Client: The target is a helix-turn-helix protein from Fodinibius, with this sequence: MASTLFTYFVSLCIYSSMEKQRVQKLFGEGIYEVRMSKNLKQSDVAEKGRLDVTYVSDLERGKYMPSLLTVLKLAKGLGVSPSELINTLQDKDLG

The starting nanobody, numbered sequentially along its chain, is: QVQLQESGGGLVQAGGSLRLSCAASGNPEDLARMGWYRQAPGKEREFVAAINRAGNPLYADSVKGRFTISRDNAKNTVYLQMNSLKPEDTAVYYCASAGPRYWGQGTQVTVSS

A model of the two together, with the target as the first chain:
């Protein structure tokens, strides 16, 4: 019984982690595409958005879930409105 | 893991139109974002357009208003409609997905003056 509950919790944690990783990956892919569409370097985005350049790089590689503040700073760094950025990052099916 | 096959390239006169297609297969998570890049001789590869599953496009400034990207999610196929073509659009066009992590072999587009 205790082993069964442990297996259940581990499965839920694994499932939740996979969904988070997918969202982080898609966010990074979208940020990269927006940056490339504007012909910007990661350093340009970091400077204008007041973000660390290594953090911008890590976000594009899908390593972190950005906070709302980070999304707003990215929008500034990329030269787009927050709503324009969110529309670009949507994934209708998520999988 | 992902295969991308471009088609539709060719020779066209300036002012003309072409439609490129990219048939994709593989892991659905790696096909969420798809797009087109191009590389002219002696130049670095540059972004052209991208589209997400919701159908929201992105364009490079140099092609806005002339190129339209679209996708058919049921067929896993992405299209690039290229209108008002200019000689500077001459390049090998590559379909790409996942950030991009996967690439097709490319299709030649040549625009003659």

Consultant: Every structure and binding effect discussed here is a computational prediction, not a measurement.

Client: What do you predict R101L does to target engagement?

Consultant: Probably much weaker engagement. In the binder's CDR3, R101 forms a salt bridge with target E29, although it also lies near the like-charged K25. Leucine manages only a backbone hydrogen bond to that glutamate, and binder R53 loses its salt bridge with target D91. The positive charge seems to be worth more than any repulsion it brings.

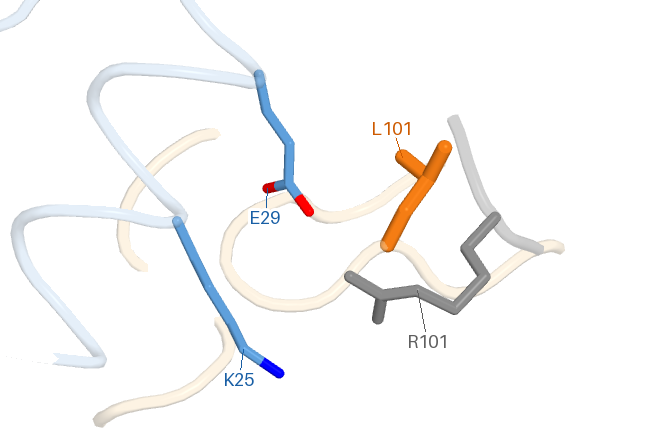
R101L beside target K25 and E29, with the old side chain in gray, the new one in orange and target residues in blue. Here and below, any dashes link polar atoms that lie close in one sampled model; the text goes by what most predictions agree on, which may be fewer bonds.

Client: What happens to binding when the binder carries L58F?

Consultant: Binding probably deteriorates sharply. L58, in CDR2, rests against target E33 and V34. With phenylalanine, no reliable binding arrangement emerges, so there are no new contacts to interpret. The rigid ring may be too bulky for the space that leucine fills.

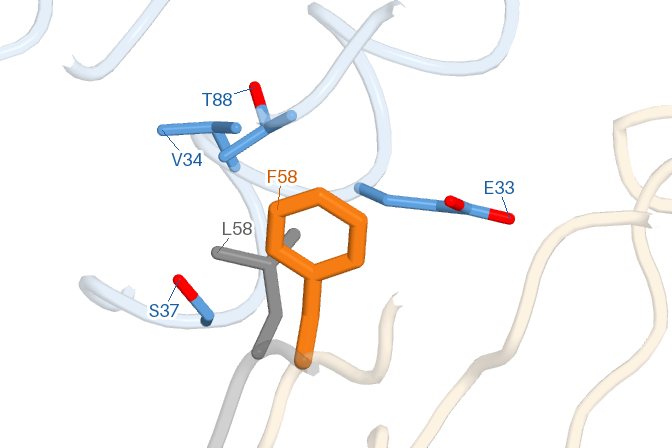
L58F with target E33, V34, S37 and T88.

Client: Is R33N tolerated without loss of affinity?

Consultant: No, a large loss is predicted. R33, in the binder's CDR1, lies against target E29, G30, E33 and T88, forming a salt bridge with E33 and a hydrogen bond to the T88 backbone. The asparagine variant has no dependable modelled placement. A short, neutral side chain presumably cannot supply arginine's reach or charge.

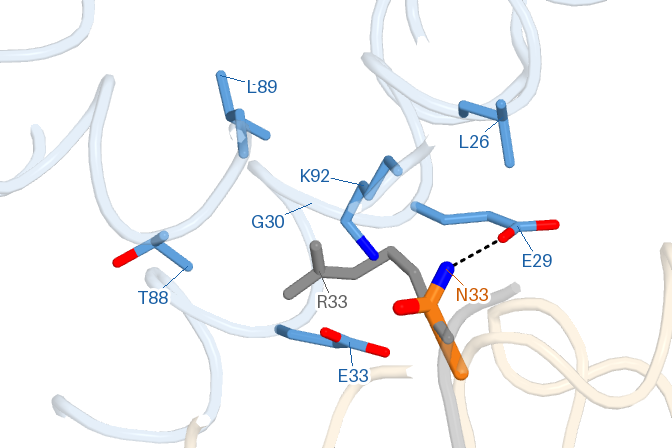
R33N among target residues including E29, G30, E33 and T88.

Client: Can R33Y be regarded as beneficial for engagement?

Consultant: No, it is predicted to be detrimental. Tyrosine still covers target E29, G30 and E33 and keeps the hydrogen bond to the T88 backbone. However, the salt bridge goes, as do the packing against T88 and the contact of binder F47 with target E33. Size and hydrogen bonding apparently replace only part of what arginine provides.

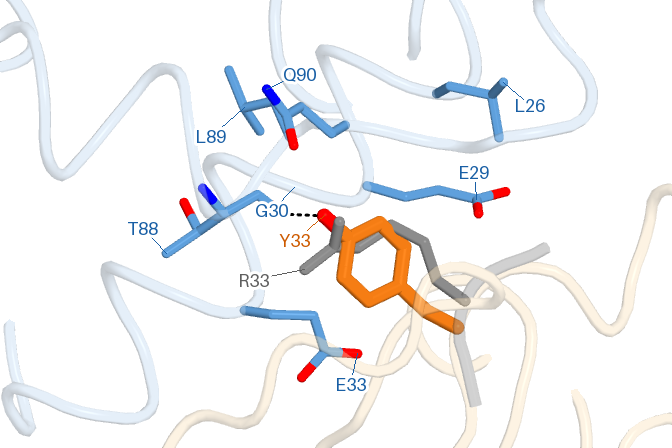
R33Y with nearby target residues, including E29, G30, E33 and T88.

Client: How do you rate N56S: helps, hurts, or neutral?

Consultant: Neutral, as modelled. N56, in CDR2, sits against target N87 and hydrogen bonds to its backbone and to Q90. Serine only grazes N87, and the salt bridge from binder R101 to target E29 also drops out. That these losses cost so little suggests that the asparagine's hydrogen bonds are dispensable, perhaps because water serves those groups about as well.

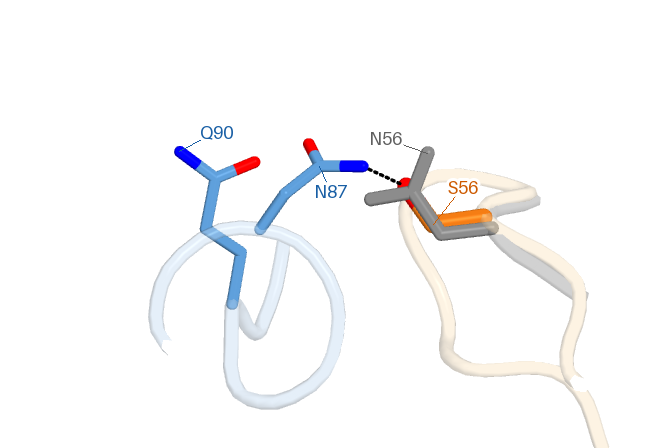
N56S next to target N87 and Q90.

Client: Would L58Y leave the binder binding any differently from the parent sequence, our best design so far?

Consultant: Yes, far more weakly, by prediction. Leucine's fit against target E33 and V34 gives way to a complex that cannot be modelled with confidence. Both aromatic replacements behave this way, which points to ring size or shape as the likely problem, with or without a hydroxyl.

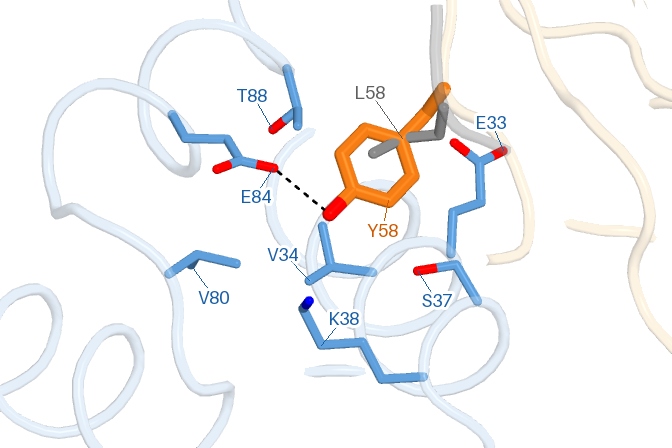
L58Y amid target residues including E33, V34, S37 and T88.

Client: What consequence do you expect from A50P?

Consultant: Probably much weaker engagement. The small A50 of CDR2 nestles against target E33, whereas the proline variant finds no convincing position on the target. Proline restricts the backbone and removes its amide hydrogen, so it may distort the strand leading into the loop, though no contacts are available to confirm that.

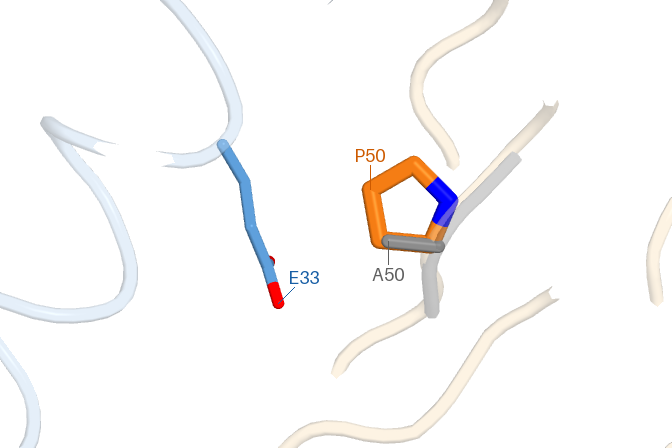
A50P beside target E33.

Client: What happens to binding with E29D in the binder?

Consultant: Binding probably stays level. The binder's E29, in CDR1, leans on target R22 and forms a salt bridge with it. The shorter aspartate keeps the contact but loses the bridge. This particular ion pair therefore seems to contribute little.

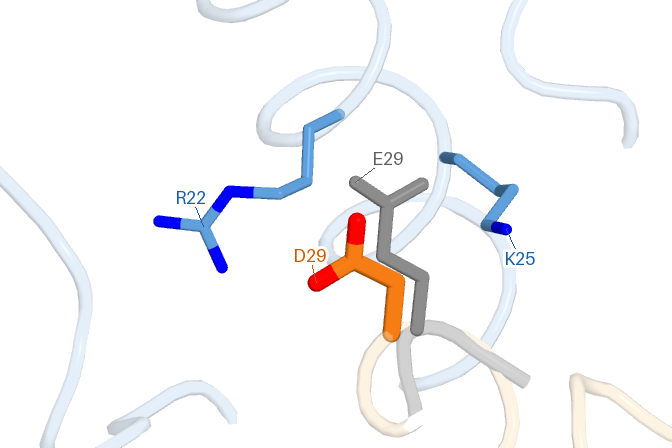
Binder substitution E29D with target R22 and K25.

Client: Is G99D tolerated without loss of affinity?

Consultant: No, predicted affinity falls steeply. G99, in CDR3, only brushes target E29 and Y32. Aspartate reaches target K25 and L26 and makes a backbone hydrogen bond to E29, but it also brings a negative charge close to that glutamate, a plausible source of the penalty.

The interface rearranges as well. Binder D61 gains a backbone hydrogen bond with target S37, and binder R101 a salt bridge with target E33. Meanwhile, binder D30 loses its bridge to target K25, and binder R33 comes away from target E29 and G30.

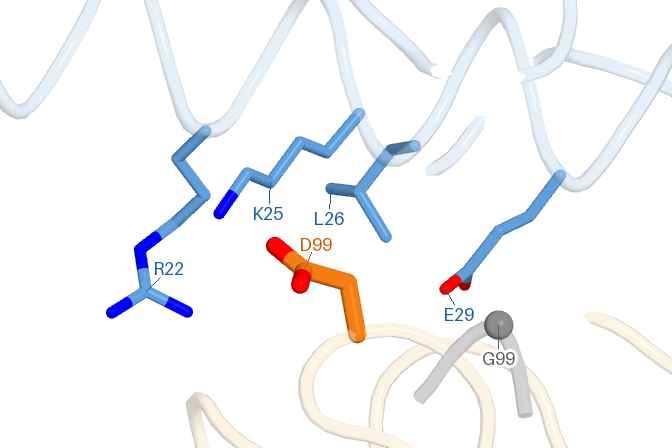
G99D with target R22, K25, L26 and E29, the old binder laid onto the new pose.

Client: Can Y59F be regarded as beneficial?

Consultant: No, it is expected to be inconsequential. Tyrosine and phenylalanine at this CDR2 position both make only glancing contact with target S37. The hydroxyl appears to have no role at the interface.

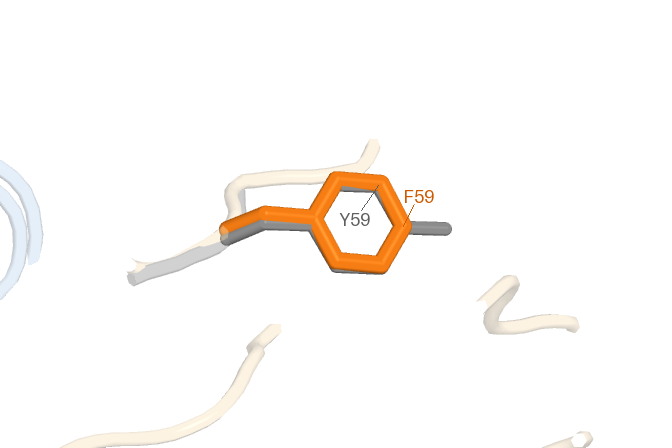
Y59F, with no target residue close enough to be drawn.

Client: Does P100V help, hurt, or make no difference?

Consultant: It hurts predicted binding. Proline and valine at this CDR3 position both lie against target Y32, so the local contact does not explain the result. Farther away, binder N52 loses its hydrogen bond to the target T88 backbone, and binder N56 loses its bond to target Q90. Proline's rigidity may help to set how the whole binder sits.

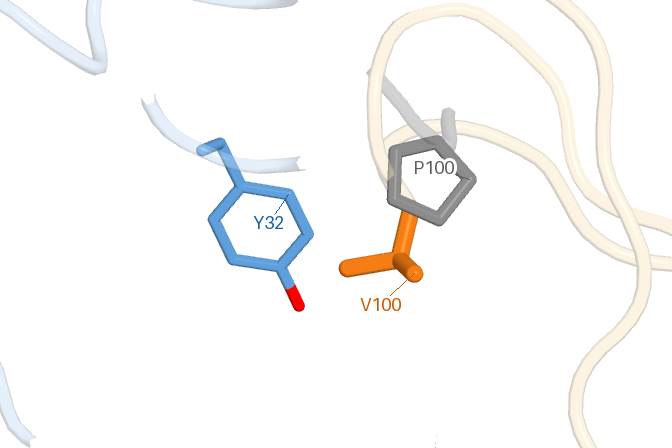
P100V beside target Y32.

Client: Would N56Y bind any differently from the parent sequence?

Consultant: Yes, more strongly, according to the prediction. Tyrosine gives up asparagine's hydrogen bonds to target N87 and Q90 and instead lies across N87 and T88, while binder A54 gains contact with Q90. Since serine shed the same bonds at little cost, the gain plausibly comes from the ring covering more of this surface. N56Y is carried forward into the parent sequence.

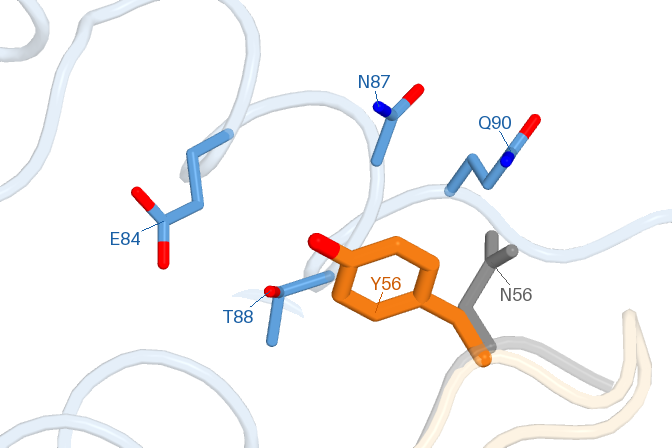
N56Y with target E84, N87, T88 and Q90.

Client: What do you predict for G99A on that background?

Consultant: Probably stronger engagement. Where glycine hardly meets target E29 and Y32, alanine settles against K25 and L26. Aspartate reached the same pair, but alanine does so without placing a negative charge near target E29, which may be the decisive difference.

Other contacts shift too. Binder E29 gains a backbone hydrogen bond to target R22, framework Y37 hydrogen bonds to target E33, and binder L58 reaches target S37. Binder R33 stops packing against target E29 and E33, though it keeps its salt bridge, and binder A50 leaves E33. The benefit may thus reflect the overall reseating as well as the methyl group. The parent sequence now carries N56Y/G99A.

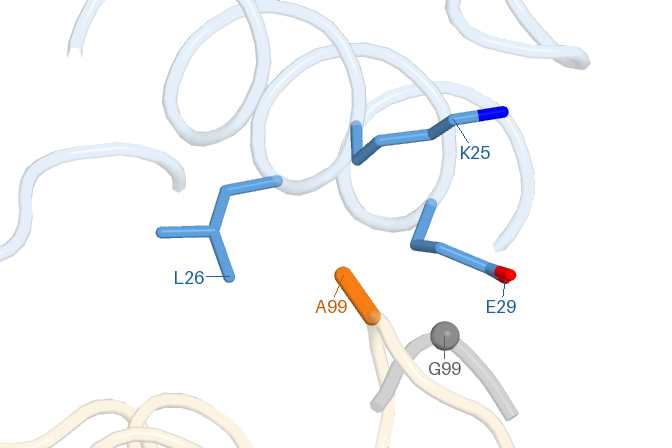
G99A with target K25, L26 and E29, the old binder laid onto the new pose.

Client: What happens to binding when the binder carries A32L?

Consultant: Binding probably deteriorates. A32, in CDR1, touches target L26, but leucine meets the acidic D91 instead. Neighboring binder R33 loses its contact with target G30 and its hydrogen bond to the T88 backbone, and binder R53 loses its salt bridge with D91. The larger side chain seems to disturb useful interactions around it.

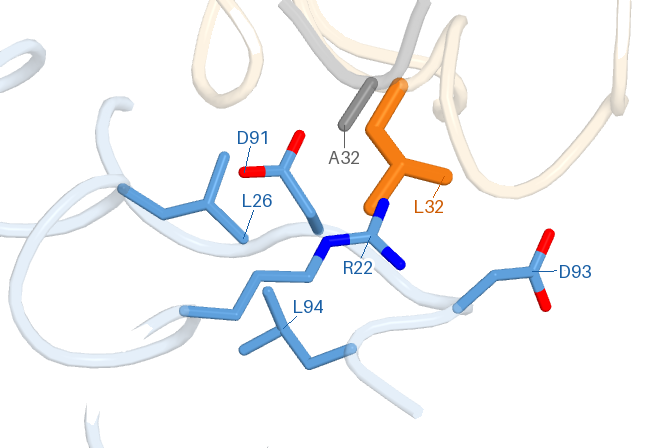
A32L among target R22, L26, D91, D93 and L94.

Client: Is A98G tolerated without loss of affinity?

Consultant: No, affinity is predicted to drop. A98, in CDR3, presses against target E29, which glycine scarcely reaches. Binder E29, A32 and Y37 also lose their respective contacts with target R22, L26 and E33. Binder D30 regains its salt bridge with target K25, and binder R33 again lies against target E29 and E33, but this does not compensate. The methyl group may both fill space and steady the loop.

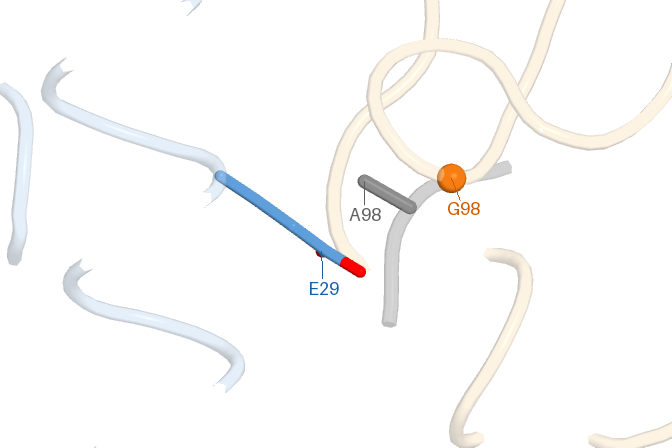
A98G beside target E29.

Client: Can R33Y be regarded as beneficial in the current parent sequence?

Consultant: No, it is predicted to be highly detrimental. Here arginine contacts target L26 and G30, bridges to E33 and hydrogen bonds to the T88 backbone. Tyrosine keeps that hydrogen bond and spreads over target E29, G30, E33 and T88, but again cannot form the salt bridge.

Binder A54 picks up contact with target Q90, while binder E29, A32 and Y37 lose their links to target R22, L26 and E33. Taken together, the variants at this position suggest that the charge pairing matters more than broad coverage.

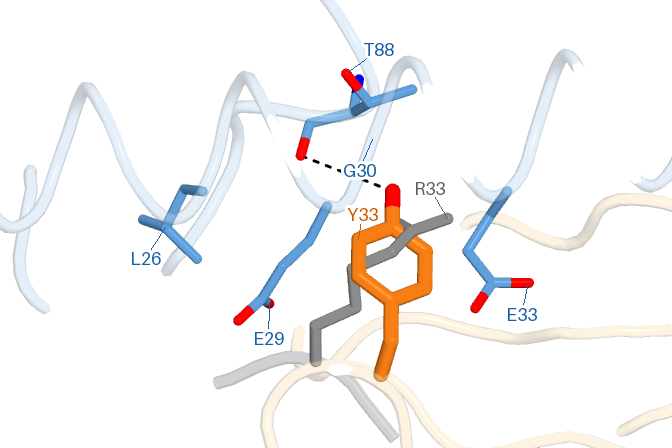
R33Y with target L26, E29, G30, E33 and T88.

Client: How would you rate R101N: helps, hurts, or neutral?

Consultant: It hurts, as modelled. R101 now forms salt bridges with both target E29 and E33, whereas asparagine holds no lasting contact with the target. Binder E29 trades its backbone hydrogen bond to target R22 for packing, and binder A32 and Y37 lose their links to target L26 and E33. Renewed contacts from binder D30 to target K25 and binder R33 to target E29 do not make up the difference. As with leucine, the missing positive charge is the likely cause.

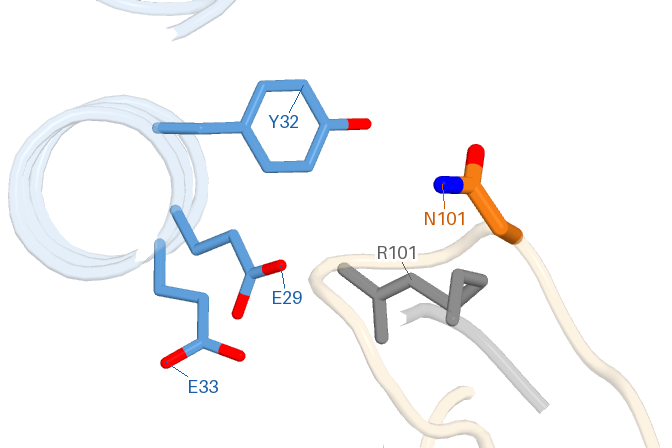
R101N near target E29, Y32 and E33.

Client: Would A32M bind any differently from the parent sequence?

Consultant: Yes, probably more weakly. Like leucine, methionine exchanges alanine's contact with target L26 for one with D91, and binder R33 again loses its hold on target G30 and the T88 backbone. Binder F47 also leaves target M36, although binder A99 gains a backbone hydrogen bond to target E29. Even a flexible side chain of this size appears to crowd the site.

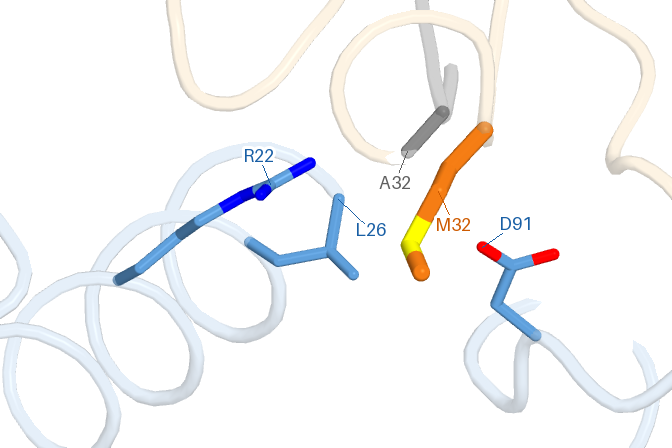
A32M with target R22, L26 and D91.

Client: Which design is best overall?

Consultant: The N56Y/G99A design is predicted to bind better than the starting nanobody, with moderate confidence in its modelled interface. Its sequence is: QVQLQESGGGLVQAGGSLRLSCAASGNPEDLARMGWYRQAPGKEREFVAAINRAGYPLYADSVKGRFTISRDNAKNTVYLQMNSLKPEDTAVYYCASAAPRYWGQGTQVTVSS

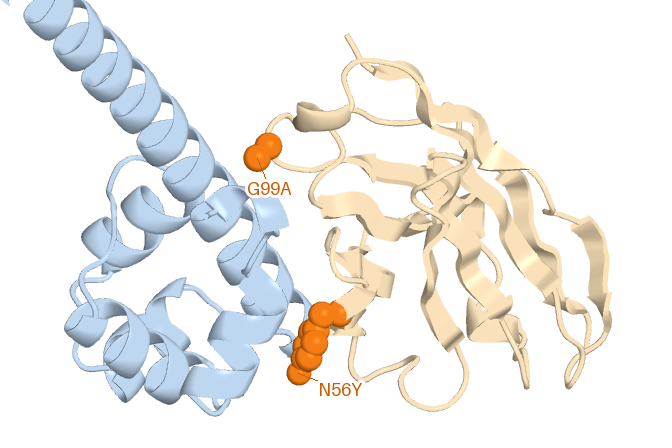
The whole final complex, with the target in pale blue, the binder in pale orange and the side chains that differ from the start as orange spheres.

Client: What does this target want from a binder?

Consultant: The predictions favor positive charge facing the target's helical glutamates, E29 and E33. Binder R33 pairs with E33 and also reaches the T88 backbone, while binder R101 pairs with both glutamates. Every uncharged replacement tried at these two positions weakens predicted binding.

Around those arginines, the predictions favor a close fit. Alanine suits binder positions 32, 98 and 99, against target K25, L26 and E29. Leucine suits position 58, by target E33 and V34, and proline is preferred to valine at 100, by target Y32. A ring is welcome at binder position 56, where tyrosine covers target N87 and T88. Binder Y37, F47, N52, R53 and D61 also make contacts in the final model, but no substitution tests them directly.

The predictions argue against aromatic rings at binder position 58, bulky side chains at 32, proline at 50, glycine at 98 and a negative charge at 99. They are indifferent to shortening the acid at binder position 29 or removing the hydroxyl at 59.